How can a small protein grip a surface where aromatic rings lie among many acidic side chains? Covering a ring can be favorable, but stripping water from a neighboring charge is costly unless a polar partner takes its place. That is the problem posed by this site on a DUF5619 domain-containing protein from Eubacteriales, approached here with an 84-residue minibinder. Nothing is measured in a lab: structures and outcomes alike are a model's predictions.

The target, possibly one domain of the full protein: MKAPKEIASKAERYEELKKEIDTLYEELEEFANANGFEDFWINGFGVSQEPNGEEQFNGEYCDQWMRGEDSGDGIYYYPIEGSTQYFWIAYAF

The starting binder: GEKELRRKKVRFLLIAKEVLREGLYSTEDEFRRLLRARVAAEGVPLDDEILRWIDRASRIAGEELAKGGSIYEIRQRLFDAFLN

Each variant is made from the incumbent, the best design so far. Residues belong to the binder unless marked as the target's.

## Variant 1: R75I

The starting design cannot be placed reliably on the target, so its contacts are unknown. What happens when R75I trades a charge in helix 4 for a branched hydrocarbon?

Predicted binding stays about the same, and the substitution is dropped. With the placement still uncertain, no contact explains the result.

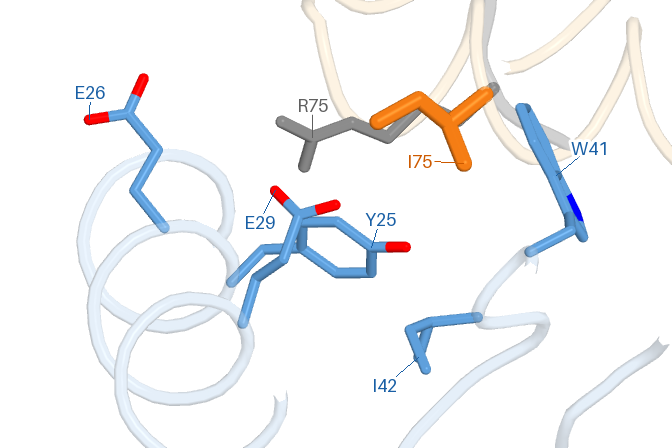
R75I near target Y25, E29 and W41, with the old side chain gray, the new one orange and target residues blue. The close-ups each come from a single predicted structure, whose polar contacts are dashed; the description keeps to bonds found in a majority of the models.

## Variant 2: L78G/L83K

How does helix 4 respond when L78G/L83K replaces two leucines with glycine and lysine?

The variant is predicted to bind more weakly and finds no settled position. Losing nonpolar bulk may matter, and glycine may also loosen the helix.

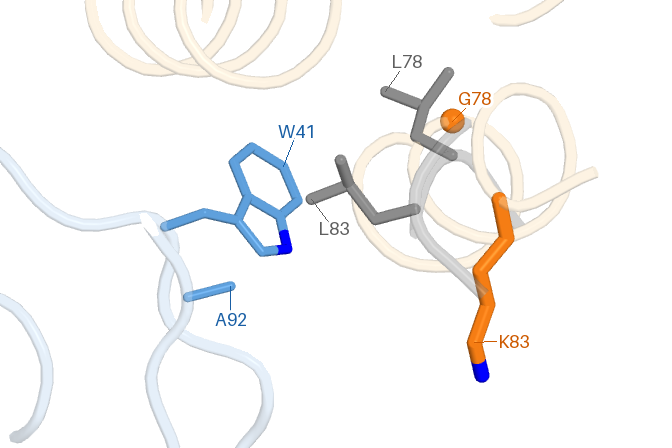
L78G/L83K beside target W41 and A92.

## Variant 3: R6K/L13I

In helix 1, R6K/L13I keeps a positive charge and a hydrocarbon but reshapes both. Does that register?

It does: the pair is computed to be unfavorable. There are no reliable contacts to consult, though isoleucine generally suits a helix less well than leucine.

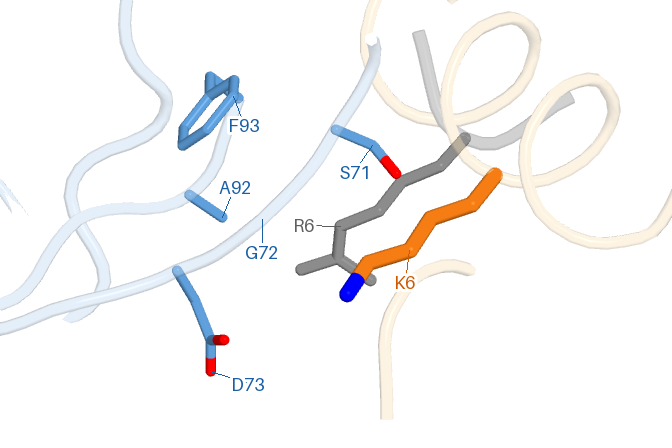
R6K with target S71, D73 and F93.

## Variant 4: R6H/R75P

What if R6H/R75P replaces arginines in helices 1 and 4 with histidine and proline?

This is predicted to impair binding, and the placement remains unclear. Proline lacks the backbone hydrogen that a helix needs beyond its first turn, so distortion is a plausible cause.

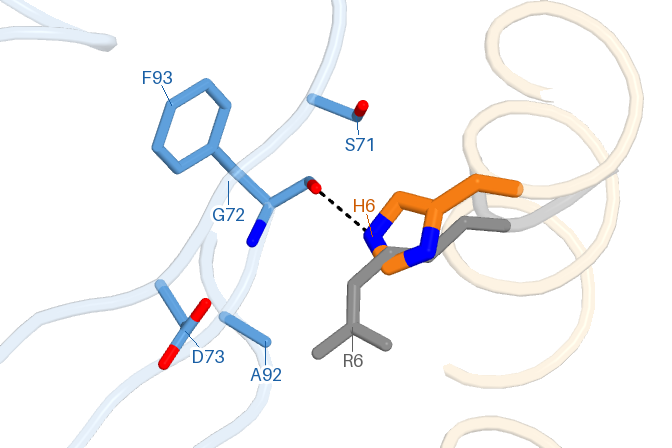
R6H near target S71, D73 and F93.

## Variant 5: R6K

What does R6K do by itself?

Predicted binding is essentially unchanged, still without a dependable placement. This suggests that the loss in variant 3 comes from L13I, alone or in combination.

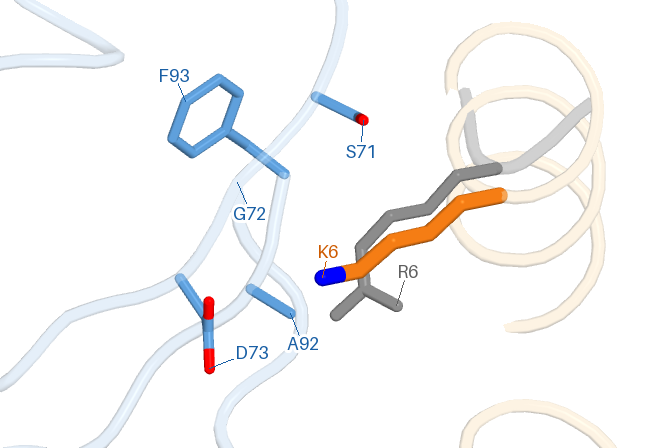
R6K alongside target S71, D73 and F93.

## Variant 6: Q76H

Does it matter if Q76H exchanges an amide in helix 4 for a polar ring?

The substitution is computed to be about neutral. H76 makes no consistent contact with the target, which may be why.

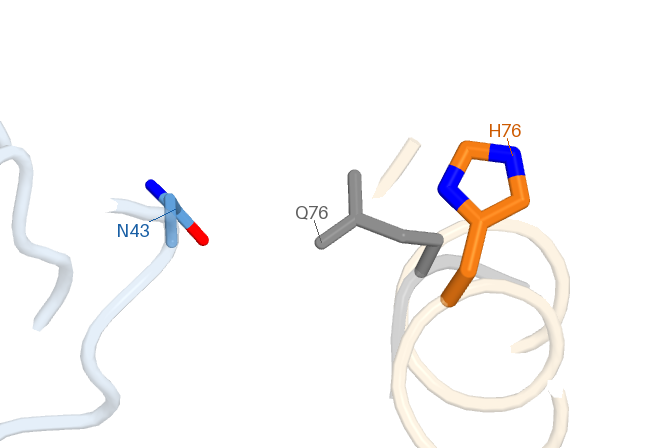
Q76H with target N43.

## Variant 7: K17I/R75D

K17I/R75D removes positive charges from helices 1 and 4 and adds a negative one. How does the target receive it?

By the model, this variant is less likely to bind. Its contacts are unresolved, but a more negative binder plausibly suits an acidic surface poorly.

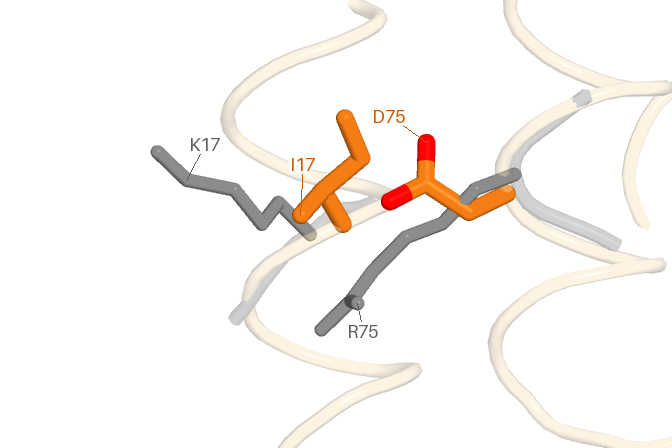
K17I/R75D, with the old binder laid onto the new pose and no target residue close enough to draw.

## Variant 8: L78F

The starting design is still the incumbent. What follows when L78F turns a helix 4 leucine into an aromatic residue?

The variant is predicted to bind more tightly and becomes the incumbent. The binder now has a defined position, with F78 against target W41. This single substitution earns the credit, probably because its broad ring covers tryptophan better than leucine can.

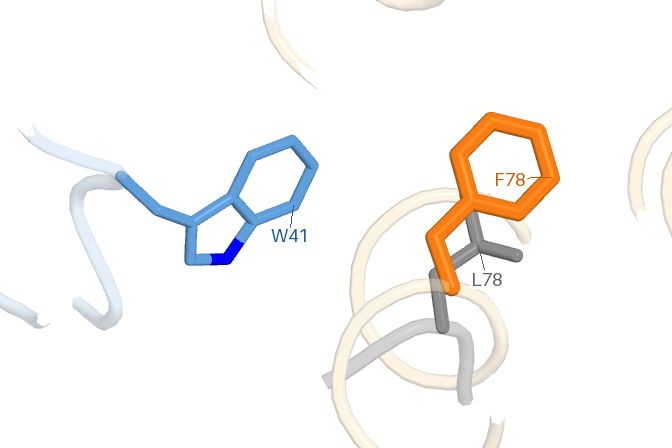
L78F beside target W41.

## Variant 9: K3R/S70R

K3 in helix 1 forms a salt bridge with target D70, while loop residue S70 touches target K18. What comes of K3R/S70R?

Predicted binding holds level, and the incumbent stays. R3 still touches target D70 but loses the bridge, while R70 lies against target K18 and K19 and pairs with target D22. The gained bridge may simply offset the lost one.

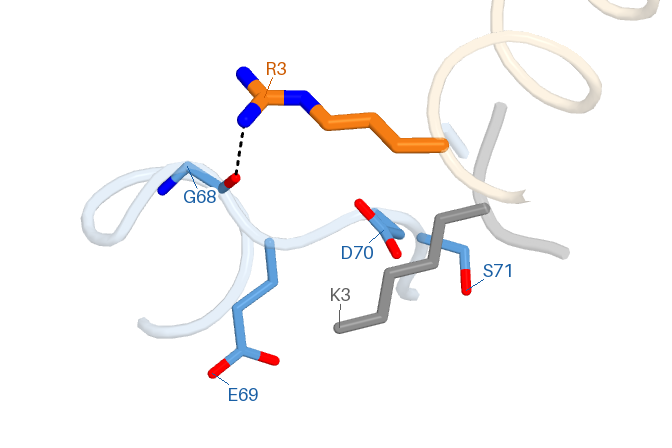
K3R near target G68, E69, D70 and S71.

## Variant 10: R7Y/L83H

R7 in helix 1 also bridges to target D70, and L83 rests on target W41. How do the rings of R7Y/L83H fare in their place?

The variant is predicted to bind far more weakly and loses its defined position. Removing a charge pair and a nonpolar contact together probably undermines two parts of the interface, in unknown shares.

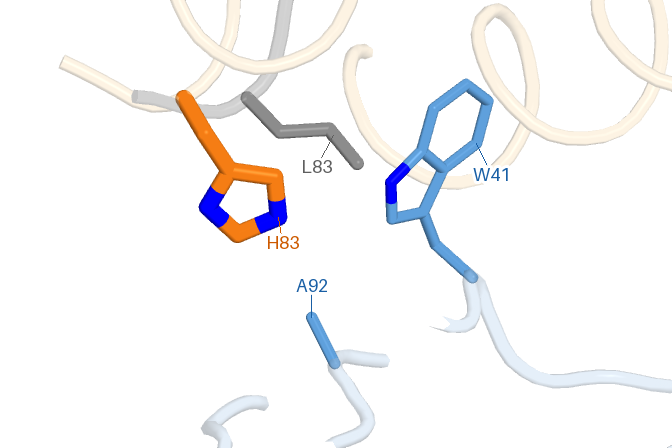
L83H with target W41 and A92.

## Variant 11: V10S/Y72H

V10 in helix 1 meets target F93. Y72 in helix 4 touches target I21 and makes a backbone hydrogen bond to target D22. What does V10S/Y72H do?

It is predicted to impair binding, and the placement becomes unreliable. Small, polar serine may be a poor partner for target F93, although H72 could contribute.

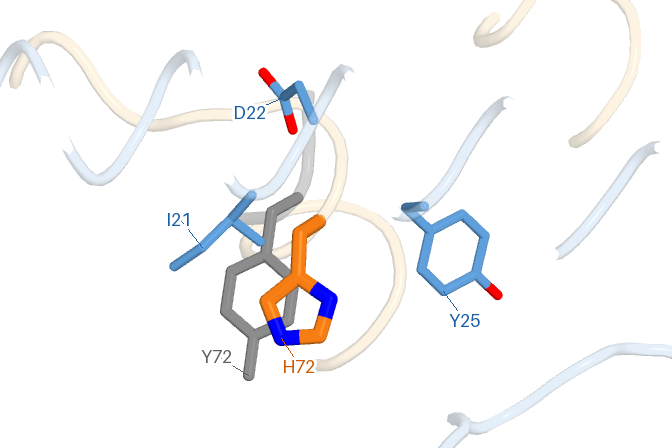
Y72H near target I21, D22 and Y25.

## Variant 12: S70M

S70 reaches only target K18. What does the longer side chain of S70M change?

Predicted binding hardly moves, so the substitution is not kept. M70 touches target K18 and I21, and Y72 gains contact with target Y25. Here, added contacts are no guide to the outcome.

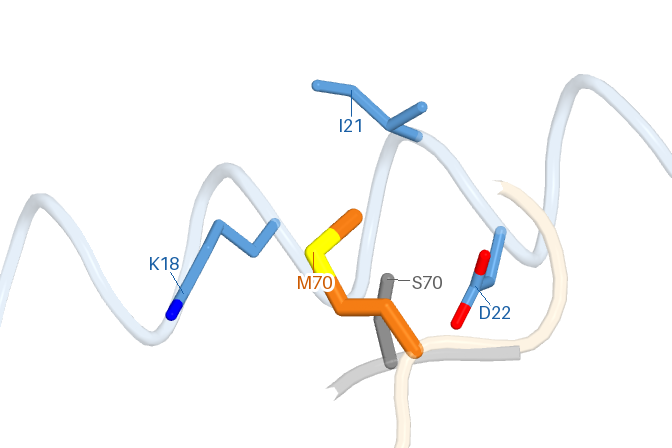
S70M beside target K18, I21 and D22.

## Variant 13: L13H/Y72L

L13 lies against target W41, and Y72 sits by target I21 and D22. Where does L13H/Y72L lead?

The pair is computed to be strongly unfavorable, leaving no trustworthy placement. As in variant 10, histidine replaces a leucine on target W41, hinting that this ring prefers nonpolar neighbors, though neither variant isolates that change.

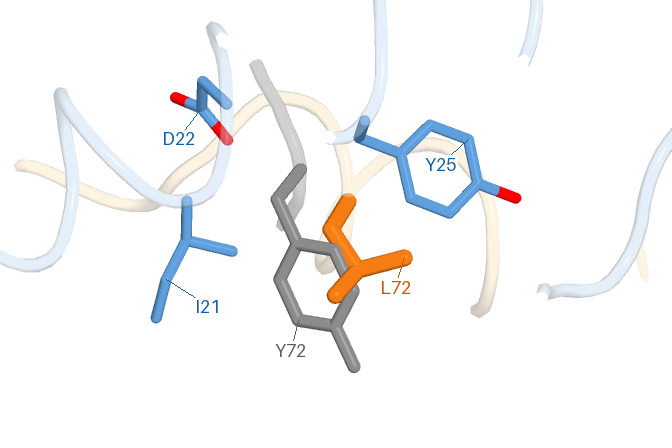
Y72L with target I21, D22 and Y25.

## Variant 14: S70Y/Y72Q

S70Y/Y72Q puts a tyrosine where serine touches target K18 and removes the one on target I21. What is the net effect?

It is predicted to improve binding, and both substitutions join L78F in the incumbent. Y70 lies against target K18 and D22. Q72 keeps the backbone bond to target D22, adds another hydrogen bond to it and touches target Y25, while R6 leaves target S71. The ring and amide may together fit this partly polar helix better.

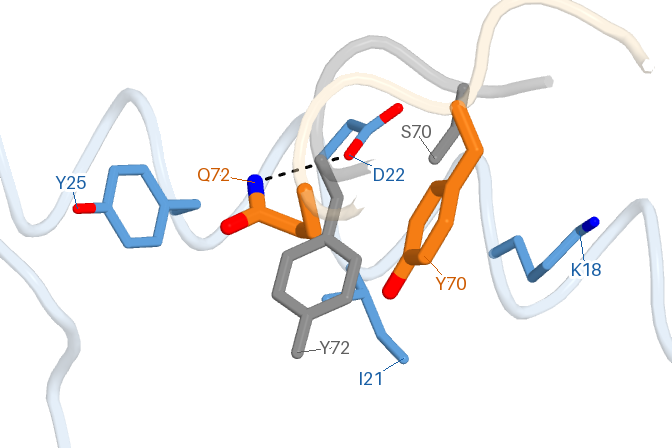
S70Y/Y72Q among target K18, I21, D22 and Y25.

## Variant 15: R6K/L14K

R6 now bridges to target D73 and hydrogen-bonds to the backbone of target F93. Farther along helix 1, L14 touches target D39. How do the lysines of R6K/L14K compare?

The model finds this variant less likely to bind. K6 touches target S71, and K14 contacts target F40 and bonds to the backbone of target E38 and F40. Meanwhile, V10 loses target F93 and F78 loses target W41. The new hydrogen bonds apparently fail to repay the lost packing.

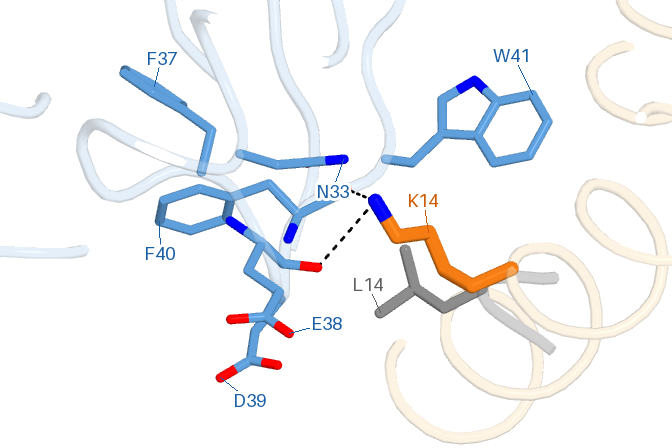
L14K near target E38, D39, F40 and W41.

## Variant 16: V10I/I71P

V10 rests on target F93, while I71, at the start of helix 4, touches target D22 and bonds to it through the backbone. What results from V10I/I71P?

The pair is computed to be favorable and is carried forward. I10 stays on target F93, and P71 touches target D22 without the bond. New hydrogen bonds link K17 to target Y25 and Y70 to target E15. Y70 leaves target D22, and Q72 loses its extra bond there and its contact with target Y25. Isoleucine may fill space better, and proline often suits a helix's first turn, but their effects cannot be separated.

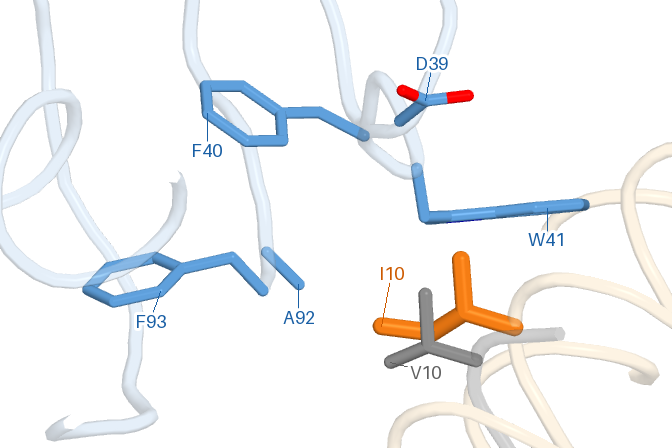
V10I with target D39, W41 and F93.

## Variant 17: Y70T/F79H

Y70 spans target E15, K18 and K19, and F79 in helix 4 covers target W41 and N43. What about Y70T/F79H?

Binding is predicted to weaken. H79 keeps both neighbors and hydrogen-bonds to them, while T70 touches only target D22. Among other shifts, K17 loses target Y25 and W41, and R75 moves its salt bridge from target D22 to target E29. Reduced nonpolar coverage may outweigh the added bonds.

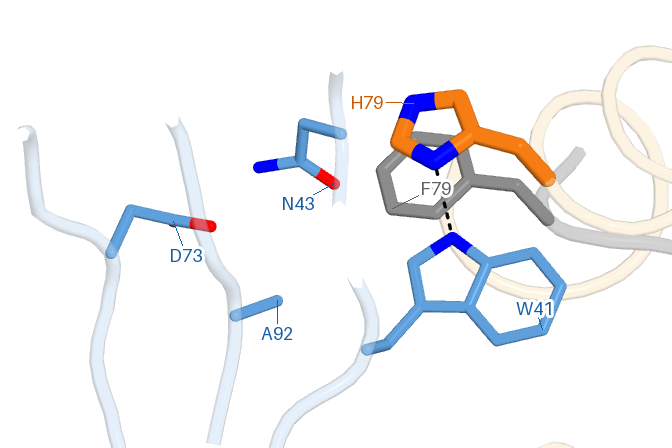
F79H beside target W41 and N43.

## Variant 18: R6N/Y70W

R6 holds target D73 and the backbone of target F93, and Y70 hydrogen-bonds to target E15. What happens when R6N/Y70W shrinks one and enlarges the other?

The variant is predicted to bind more tightly and becomes the incumbent. W70 lies against target K18 and I21 and hydrogen-bonds to target D22, which loses its bridge with R75. N6 touches target S71, and E2 gains contact with target D70. Tryptophan's combination of a broad face and a hydrogen-bond donor may explain the gain, though R6N could share the credit.

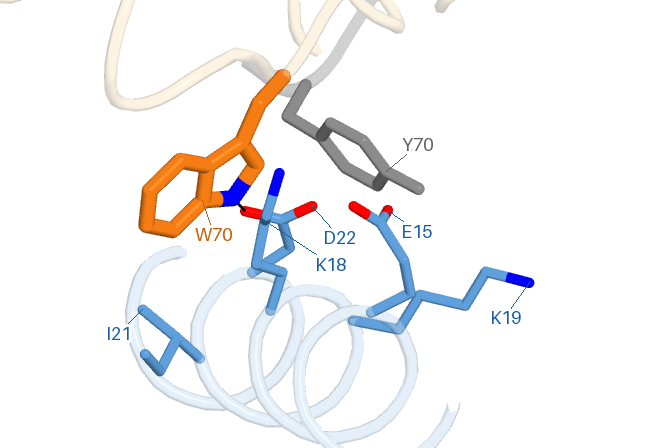
Y70W near target K18, I21 and D22.

## What the predictions favor

The best design overall is variant 18, which carries R6N/V10I/S70W/I71P/Y72Q/L78F. By the model, it is far more likely to bind than the start, and its interface is confidently placed.

Its sequence: GEKELNRKKIRFLLIAKEVLREGLYSTEDEFRRLLRARVAAEGVPLDDEILRWIDRASRIAGEELAKGGWPQEIRQRFFDAFLN

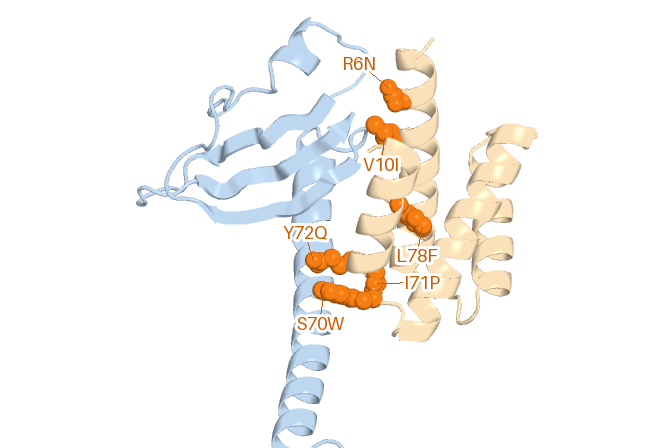
The final complex, with the target pale blue, the binder pale orange and side chains that differ from the start as orange spheres.

The predictions favor surrounding target W41 with nonpolar side chains, here L13, F78, F79 and L83, with the clearest evidence for phenylalanine at 78. Nearby, they favor hydrocarbons at 10 and 14, against target F93 and D39. Long, positive side chains appear to suit the rim: K17 and R75 both flank target W41, and K17 also pairs with target E29.

Along the target's helix, the favored arrangement is a large aromatic at 70 that can donate a hydrogen bond, followed by proline and glutamine, although each arrives alongside another substitution.

Judging from paired substitutions, the predictions discourage polar replacements around target W41 and F93, even ones that add hydrogen bonds. They also argue against glycine or proline inside helix 4, and against removing the positive charges at 7 and 17 that face this acidic surface.